# A nanobody against a CoA-binding domain-containing protein

The target was a CoA-binding domain-containing protein from Flavobacteriaceae.

Target sequence: MASKKTLVLGASLKSNRYSNLAINKLVSFNHDVVAIGLREGVVSGVKIETDVIDFEYIDTVTLYLNPTRQEQYYKYIVNLNPRRVIFNPGTENPEFYKILRQANIDMEVACTLVLLSTNQY

Starting nanobody, numbered sequentially along its chain: QLQLVESGGGLVQAGGSLRLSCTASGSTYVMGWFRQGPGKEREFVAVINTKIDKAYYVDSVKGRFTISRDNAKNTLYLQMNSLKSEDTAVYYCAAIEYDYSGDDMYWGKGTRVTVSS

Backbone model:
Amino acid sequence: MASKKTLVLGASLKSNRYSNLAINKLVSFNHDVVAIGLREGVVSGVKIETDVIDFEYIDTVTLYLNPTRQEQYYKYIVNLNPRRVIFNPGTENPEFYKILRQANIDMEVACTLVLLSTNQY
Amino acid sequence: QLQLVESGGGLVQAGGSLRLSCTASGSTYVMGWFRQGPGKEREFVAVINTKIDKAYYVDSVKGRFTISRDNAKNTLYLQMNSLKSEDTAVYYCAAIEYDYSGDDMYWGKGTRVTVSS
Repeated sequence: MASKKTLVLGASLKSNRYSNLAINKLVSFNHDVVAIGLREGVVSGVKIETDVIDFEYIDTVTLYLNPTRQEQYYKYIVNLNPRRVIFNPGTENPEFYKILRQANIDMEVACTLVLLSTNQY
Repeated sequence: QLQLVESGGGLVQAGGSLRLSCTASGSTYVMGWFRQGPGKEREFVAVINTKIDKAYYVDSVKGRFTISRDNAKNTLYLQMNSLKSEDTAVYYCAAIEYDYSGDDMYWGKGTRVTVSS
């Protein structure tokens, strides 16, 4: 099973939050995980960064931010040049779809937890 | 603060059906169901985004469970058919909102479902 280095954008320290559950599940499936959120801390061994970092070799960005909060990250995500961006339920953003298409970055309207549970990540 | 109240849990024989309900105190469009079986972690079951009319299911319930929402009543449903003993759990309603403080989920108190053989 190939590891897909994943940035969780909108990460939370609080258990039973969607992004927190996602980090736990990604790590349990042996993916390399980096995370950006509002509060510094650690989830399943993954440090949550509070500032953008120029991470290398990001395969997947998975979004846990509403469309308004995504706007500040458009250029950042394009510059990371991931293979894909996943829009989890509640994060769907047609404006960003157009930006990603112009940058030749795949987008998926999907649930990360479902992709992992069904072995389709 | 958004309040979620589940109902409809109970005891049912394997192969039977049950419908869970969850009424939200405010307007929200992304809602779902999670469950926690005895000695297990809380797991994802289903979620629906009614703005784009798209539902997502964990593989183990696909074809057996249907998530739906009555927007006028602000009520989320989970129709559970062909129930198995493995479906025994406390079922939690959740609302998914991405706010500034990083709180992205609101939870109900849960409703117990027991599937007897």

All structures and binding outcomes described here were computed, not measured.

## Tyr29Gly+Asn49Arg+Ser101Thr

Predicted affinity decreased sharply with Tyr29Gly+Asn49Arg+Ser101Thr. In the starting binder, Asn49 hydrogen-bonded to target Glu92, while Tyr29 and Ser101 only grazed the target at Gly90 and Leu38. Arginine can pair with glutamate, but it needs much more room than asparagine. The mutant could not be placed reliably on the target, so the cause remained unresolved, and the starting design was kept.

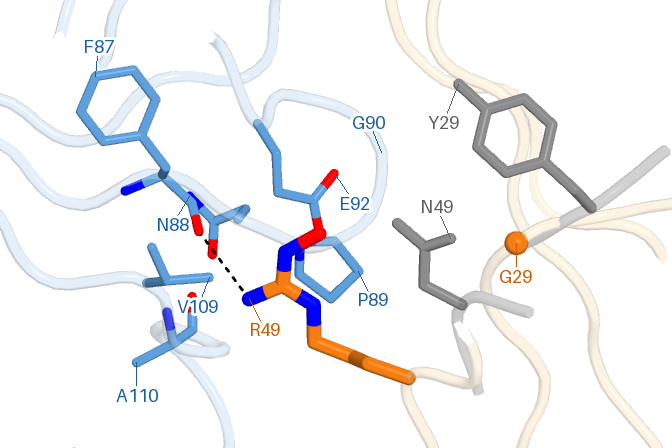
Asn49Arg and Tyr29Gly near target Pro89, Gly90 and Glu92, with old side chains gray, new ones orange and target residues blue. In every panel, a dashed line is a polar contact in that particular model; the text follows the consensus of the predictions, so the two can differ.

## Tyr100Trp+Asp103Lys+Asp104His

Tyr100Trp+Asp103Lys+Asp104His was predicted to weaken binding. Binder Asp103 had formed salt bridges with target Lys14 and Arg17, and binder Asp104 had paired with the same arginine. The mutant bound differently in the model: its Trp100 lay against target Arg101 and Met107, and its Lys103 came close to the like charge of target Arg84. Removing two acids from a basic patch plausibly cost the original orientation, although the tryptophan may have contributed.

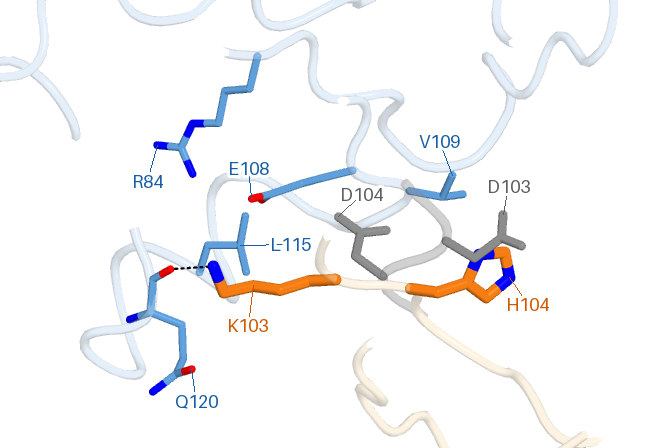
Asp103Lys and Asp104His in superimposed binders, with target Arg84, Glu108, Val109 and Gln120.

## Lys54Ile+Tyr56Trp+Asp99Trp

Computed binding went down steeply for Lys54Ile+Tyr56Trp+Asp99Trp. Binder Lys54 had donated a hydrogen bond to the backbone of target Val109, and binder Tyr56 had rested on target Pro89, Ala110 and Cys111. The binder's Asp99 had been marginal. An isoleucine side chain cannot supply that bond, and tryptophan might crowd the tyrosine's site, but no dependable complex emerged to test either idea.

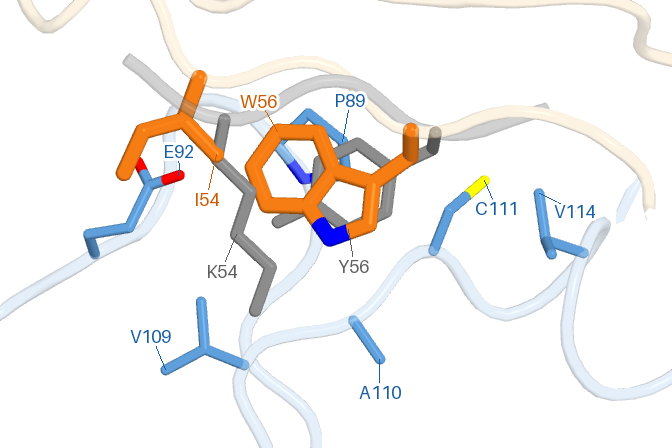
Tyr56Trp and Lys54Ile beside target Pro89, Val109, Ala110 and Cys111.

## Tyr29Asn+Asn49Ser+Tyr100Asp

Predicted affinity increased with Tyr29Asn+Asn49Ser+Tyr100Asp, which became the best design so far. Binder Ser49 kept the hydrogen bond to target Glu92 and also nestled against target Pro89, while binder Lys51 gained a bond to the backbone of that glutamate. The binder's Asn29 made no lasting contact, and its Asp100 only brushed target Leu38 and Arg69, giving up the tyrosine's packing on the latter. A better fit for serine and a negative charge near arginine were both plausible contributors, but neither was tested alone.

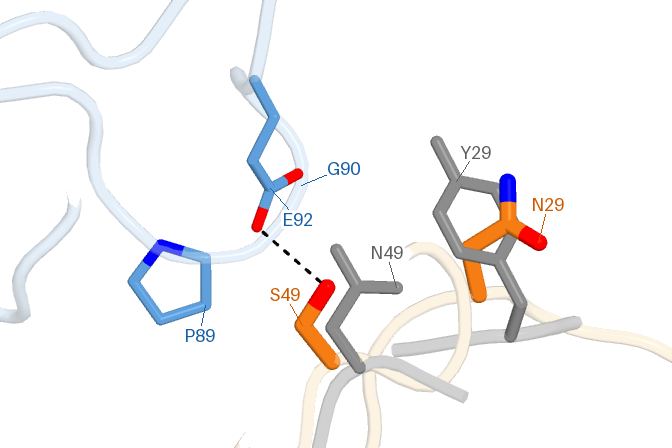
Asn49Ser and Tyr29Asn with target Pro89, Gly90 and Glu92.

## Ser49His+Tyr56Ile+Asp104Glu

On this new background, Ser49His+Tyr56Ile+Asp104Glu was predicted to be strongly deleterious. It altered the binder's serine beside target Pro89 and Glu92, its aromatic cover over target Pro89, Ala110 and Cys111, and an aspartate paired with target Arg17. Because glutamate preserved the charge, the other two substitutions seemed likelier causes, though the mutant's placement was too uncertain to tell.

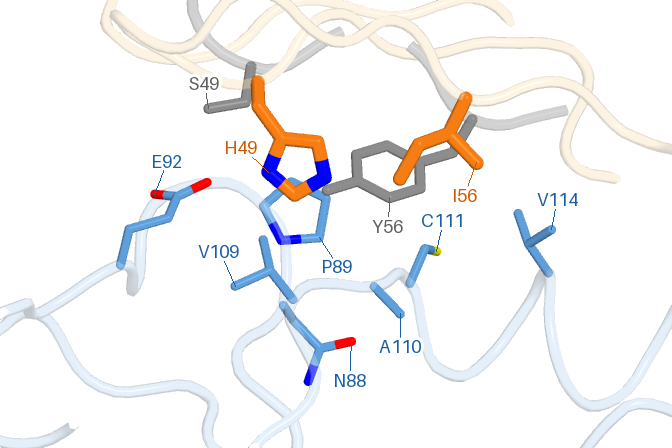
Tyr56Ile and Ser49His near target Pro89, Glu92, Ala110 and Cys111.

## Ile96Glu

The single substitution Ile96Glu was predicted to strengthen binding and was carried forward. Binder Ile96 had packed against target Tyr18. Glutamate retained that contact and added a salt bridge to target Arg17, suggesting that its methylene groups and terminal charge suited a site where an aromatic and a basic residue adjoin.

The rest of the interface adjusted. Binder Phe34, Phe44 and Val47 gained contact with target Tyr18, while binder Lys54 and Tyr98 lost hydrogen bonds to the target backbone at Val109 and Pro89. The net gain belonged to this substitution, though not necessarily to the salt bridge alone.

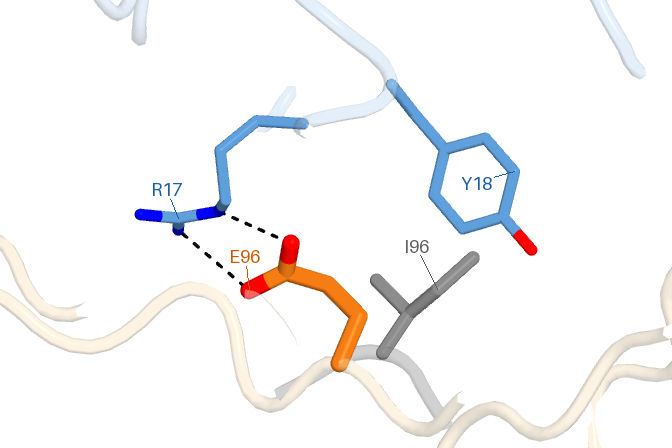
Ile96Glu beside target Arg17 and Tyr18.

## Gly32Ile+Ser49Arg+Tyr98Ile

Gly32Ile+Ser49Arg+Tyr98Ile brought a large decrease in predicted affinity. Binder Tyr98 had lain against target Tyr64, Leu65, Asn66 and Thr91, a surface that a short, branched isoleucine would probably cover poorly. The other substitutions added bulk where the binder had small residues, next to target Tyr18 and Pro89. With no credible arrangement for the mutant, lost packing and crowding could not be distinguished.

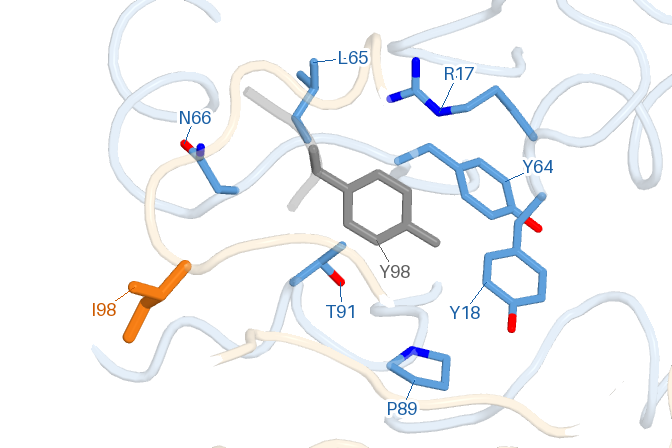
Tyr98Ile overlaid on the earlier complex, with target Tyr64, Leu65, Asn66 and Thr91.

## Gly32Arg+Tyr98Leu+Asp100Ile

Gly32Arg+Tyr98Leu+Asp100Ile was predicted to be very harmful. The binder again lost its aromatic ring at position 98, along with an aspartate that by now rested against target Arg69. Its Gly32, which had skimmed target Tyr18, became a long cation that might have been repelled by the adjacent target Arg17. These remained inferences, since the prediction did not settle on a binding mode.

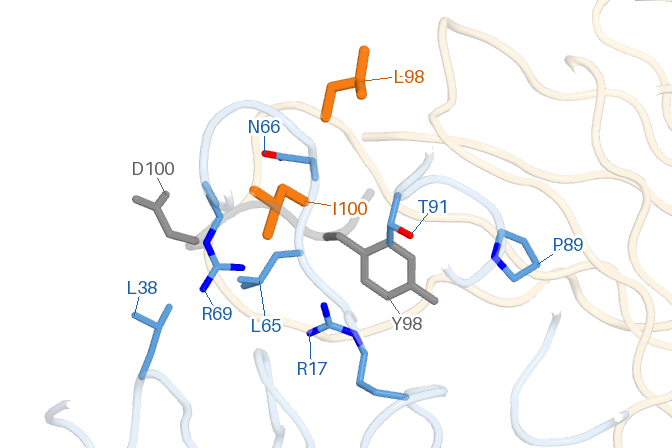
Tyr98Leu and Asp100Ile overlaid on the earlier complex, with target Leu65, Asn66 and Arg69.

## Ser49Phe+Lys54Glu+Asp103Glu

With Ser49Phe+Lys54Glu+Asp103Glu, computed binding went far down. In the best design so far, Lys54 hardly reached target Val109, and Asp103 bonded to target Arg17 through its backbone. Binder Ser49 had the most engaged side chain of the three, so replacing its hydroxyl with a phenyl ring was the natural suspect. No trustworthy structure was available to confirm this.

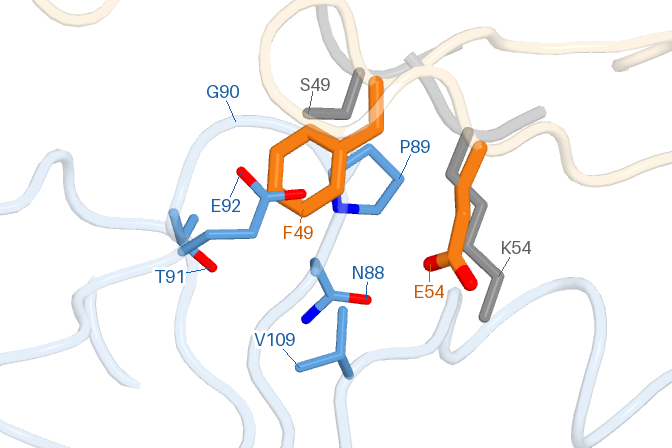
Ser49Phe and Lys54Glu overlaid on the earlier complex, with target Pro89, Glu92 and Val109.

## Val47Ile+Asp100Tyr+Asp103Gln

Predicted affinity decreased for Val47Ile+Asp100Tyr+Asp103Gln. Binder Ile47 met target Tyr18 and Pro89 just as valine had, and binder Gln103 kept its backbone bond to target Arg17. Binder Tyr100 even extended the packing from target Arg69 to Leu38 and Leu65 and hydrogen-bonded to target Tyr73, although binder Glu96 slipped off target Tyr18. The contacts did not readily explain the decline. Losing two negative charges near a basic surface may have outweighed the added packing.

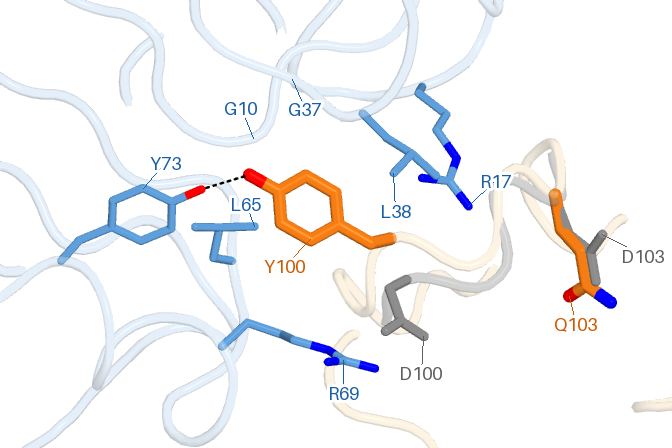
Asp100Tyr and Asp103Gln with target Arg17, Leu38, Arg69 and Tyr73.

## Ser49Phe+Glu96Tyr+Asp104Trp

Ser49Phe+Glu96Tyr+Asp104Trp was predicted to weaken binding greatly. Phenylalanine could not reproduce the binder serine's hydrogen bond to target Glu92, nor tyrosine the salt bridge from binder Glu96 to target Arg17. Binder Asp104 had only fleeting contact with target Lys14 and Arg17, though its charge may still have mattered. The aromatic replacements yielded no reliable complex.

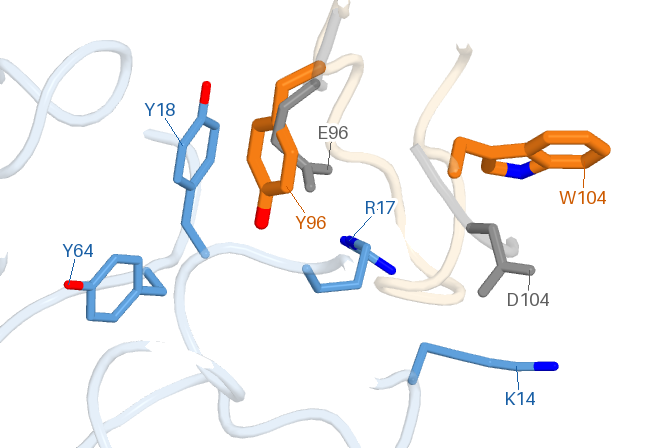
Glu96Tyr and Asp104Trp overlaid on the earlier complex, with target Lys14, Arg17 and Tyr18.

## Ser49Asp

On its own, Ser49Asp was predicted to be severely deleterious. Whereas serine had sat against target Pro89 and Glu92, the aspartate ended up at target Cys111 and Val114 as the binder shifted. Binder Val47 left target Pro89, and binder Phe34 moved from target Leu21 to Asn16. Aspartate is fairly small, so charge offered the likelier explanation: a carboxylate would repel target Glu92 where a hydroxyl could donate a hydrogen bond.

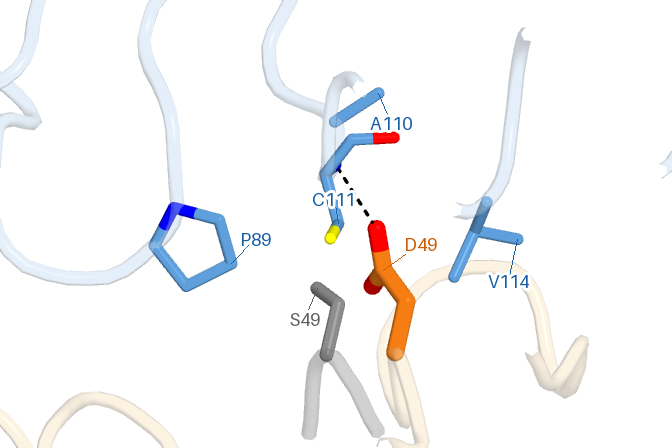
Ser49Asp in superimposed binders, with target Pro89, Cys111 and Val114.

## Ser49Asn+Ala55Thr+Glu96Ile

Computed binding dropped markedly with Ser49Asn+Ala55Thr+Glu96Ile, which restored two starting residues. Binder Asn49 still bonded to target Glu92 but no longer packed against target Pro89, and binder Ile96 touched target Tyr18 without any salt bridge to target Arg17. Neither residue at binder position 55 made a persistent contact. The result was consistent with the value of Ser49 and Glu96, although an indirect effect of threonine could not be excluded.

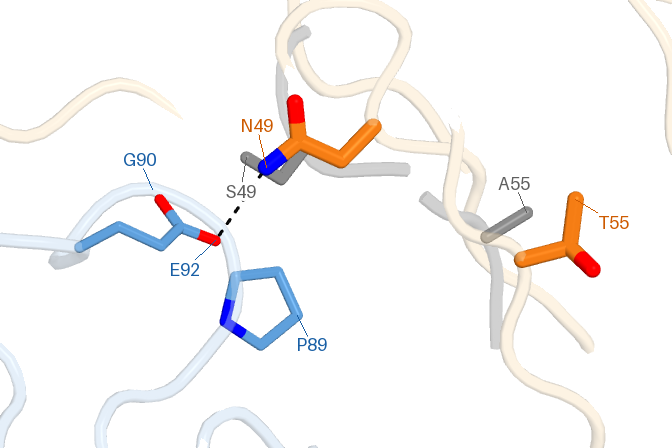
Ser49Asn and Ala55Thr with target Pro89, Gly90 and Glu92.

## Thr28Pro+Asp99Glu+Ser101Asp

Thr28Pro+Asp99Glu+Ser101Asp was predicted to be beneficial and became the best design so far. Binder Ser101 had scarcely reached target Arg39. Aspartate in its place settled against target Gly10, Ala11, Ser12 and Leu38 and formed a salt bridge with target Arg69. It also hydrogen-bonded to the backbone of target Leu38 and, through its own backbone, to target Ser12 and Arg17.

Nearby, binder Asp100 traded its packing on target Arg69 for a salt bridge with target Arg39. Binder Glu99 bonded to target Asn66, where the old aspartate's backbone had bonded to target Arg69, and position 28 still made no steady contact. The contacts pointed to Asp101 as the main contributor, but no mutant isolated it.

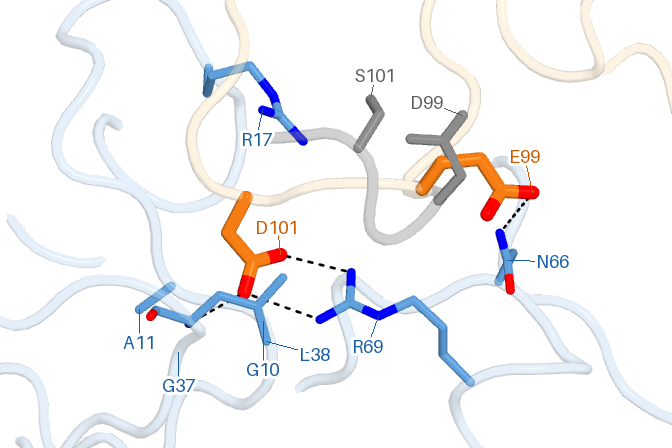
Ser101Asp and Asp99Glu in superimposed binders, with target Gly10, Ala11, Leu38, Asn66 and Arg69.

## Glu96Ile+Glu99Asp+Asp101Ser

Predicted affinity fell steeply with the reversions Glu96Ile+Glu99Asp+Asp101Ser. The binder lost the salt bridge from position 96 to target Arg17, the hydrogen bond from 99 to target Asn66, and nearly every contact at 101. Its Lys54 and Tyr98 regained their early bonds to the target backbone, but these apparently could not compensate.

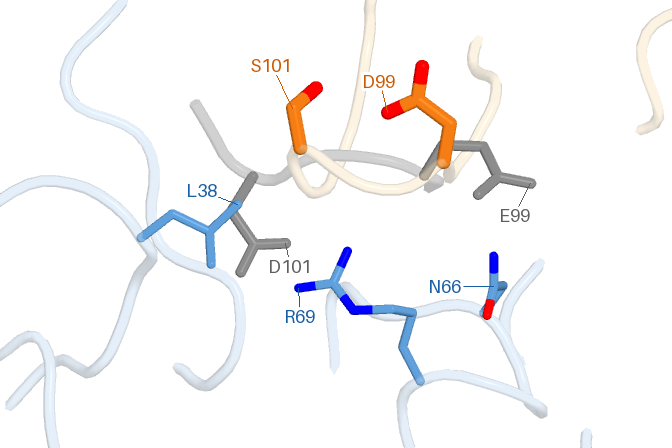
Asp101Ser and Glu99Asp in superimposed binders, with target Leu38, Asn66 and Arg69.

## Ser49Trp+Glu96Asp+Tyr98His

Ser49Trp+Glu96Asp+Tyr98His was predicted to be highly harmful. The binder shifted, and its Trp49 lay against target Pro89, Cys111, Leu113 and Val114 without a bond to target Glu92. Binder His98 kept contact with target Asn66 but lost target Tyr64, Leu65 and Thr91. Binder Asp96 retained the charge yet formed no salt bridge with target Arg17, perhaps because it was shorter, perhaps because the whole binder had moved.

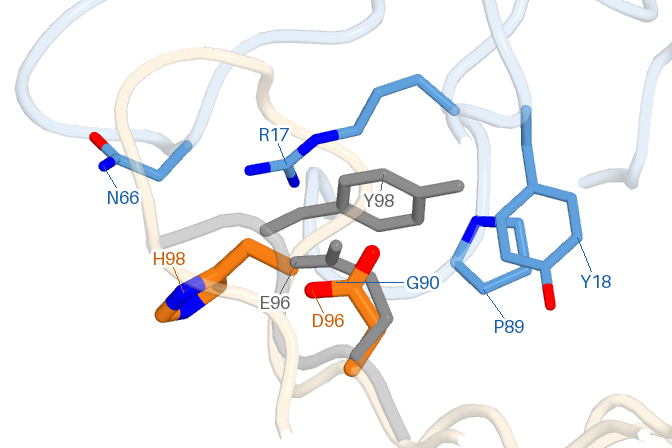
Tyr98His and Glu96Asp in superimposed binders, with target Arg17, Tyr18, Asn66 and Gly90.

## Lys51Ala+Tyr98Phe+Asp101Glu

Computed binding went down sharply for Lys51Ala+Tyr98Phe+Asp101Glu. Binder Ala51 gave up the lysine's packing against target Gly90 and Glu92. Binder Phe98 preserved much of the ring's packing, but its backbone no longer bonded to target Asn66 and Arg69. Binder Glu101 kept only the salt bridge to target Arg69, suggesting that charge alone could not replace the close fit of aspartate. The share due to each substitution was unknown.

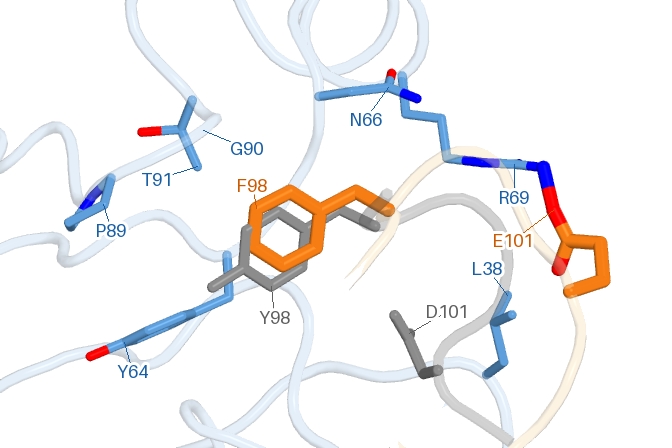
Tyr98Phe and Asp101Glu with target Leu38, Tyr64, Asn66 and Arg69.

## Thr28Pro+Tyr29Asn+Asn49Ser+Ile96Glu+Asp99Glu+Tyr100Asp+Ser101Asp

The best design overall combined Tyr29Asn+Asn49Ser+Tyr100Asp, Ile96Glu and Thr28Pro+Asp99Glu+Ser101Asp. Its predicted affinity was far higher than that of the starting nanobody, and its interface was modelled with confidence.

Final sequence: QLQLVESGGGLVQAGGSLRLSCTASGSPNVMGWFRQGPGKEREFVAVISTKIDKAYYVDSVKGRFTISRDNAKNTLYLQMNSLKSEDTAVYYCAAEEYEDDGDDMYWGKGTRVTVSS

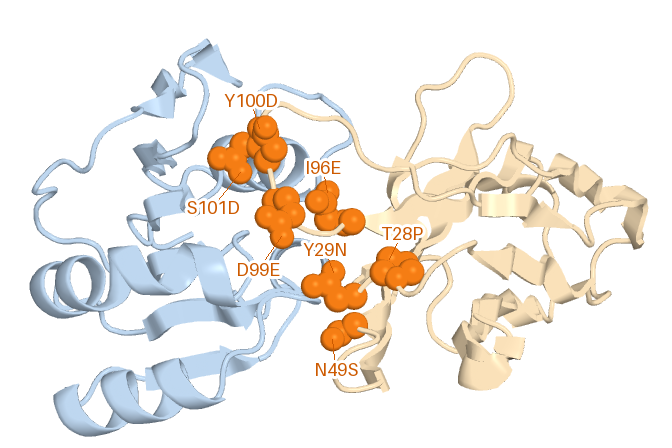
The whole final complex, with the target pale blue, the binder pale orange and side chains that differ from the start as orange spheres.

## What this target wants from a binder

The predictions favored an acidic binder loop facing the target's arginines: Glu96 paired with target Arg17, Asp100 with target Arg39, and Asp101 with target Arg69, while Glu99 bonded to target Asn66. Of these, only Glu96 was shown to help on its own. Within the loop, tyrosine was preferred at 98, against target Tyr64, Leu65, Asn66 and Thr91, although its replacements always came with other substitutions.

Beside target Pro89 and Glu92, the predictions favored a small, neutral hydrogen-bond donor at binder position 49, with serine faring best. Binder Val30, Lys51, Ile52 and Tyr56 packed around that site, and the hydrophobic binder residues Phe34, Phe44, Val47 and Met105 gathered at target Tyr18.

The predictions argued directly against aspartate at binder position 49. Combined substitutions also cautioned against bulk at 49 or 32, aliphatic residues at 98, and removing the loop's negative charges. Even exchanges that preserved charge at 96 and 101 coincided with lost contacts, so the favored binder appeared to need the appropriate side-chain length as well as a complementary charge.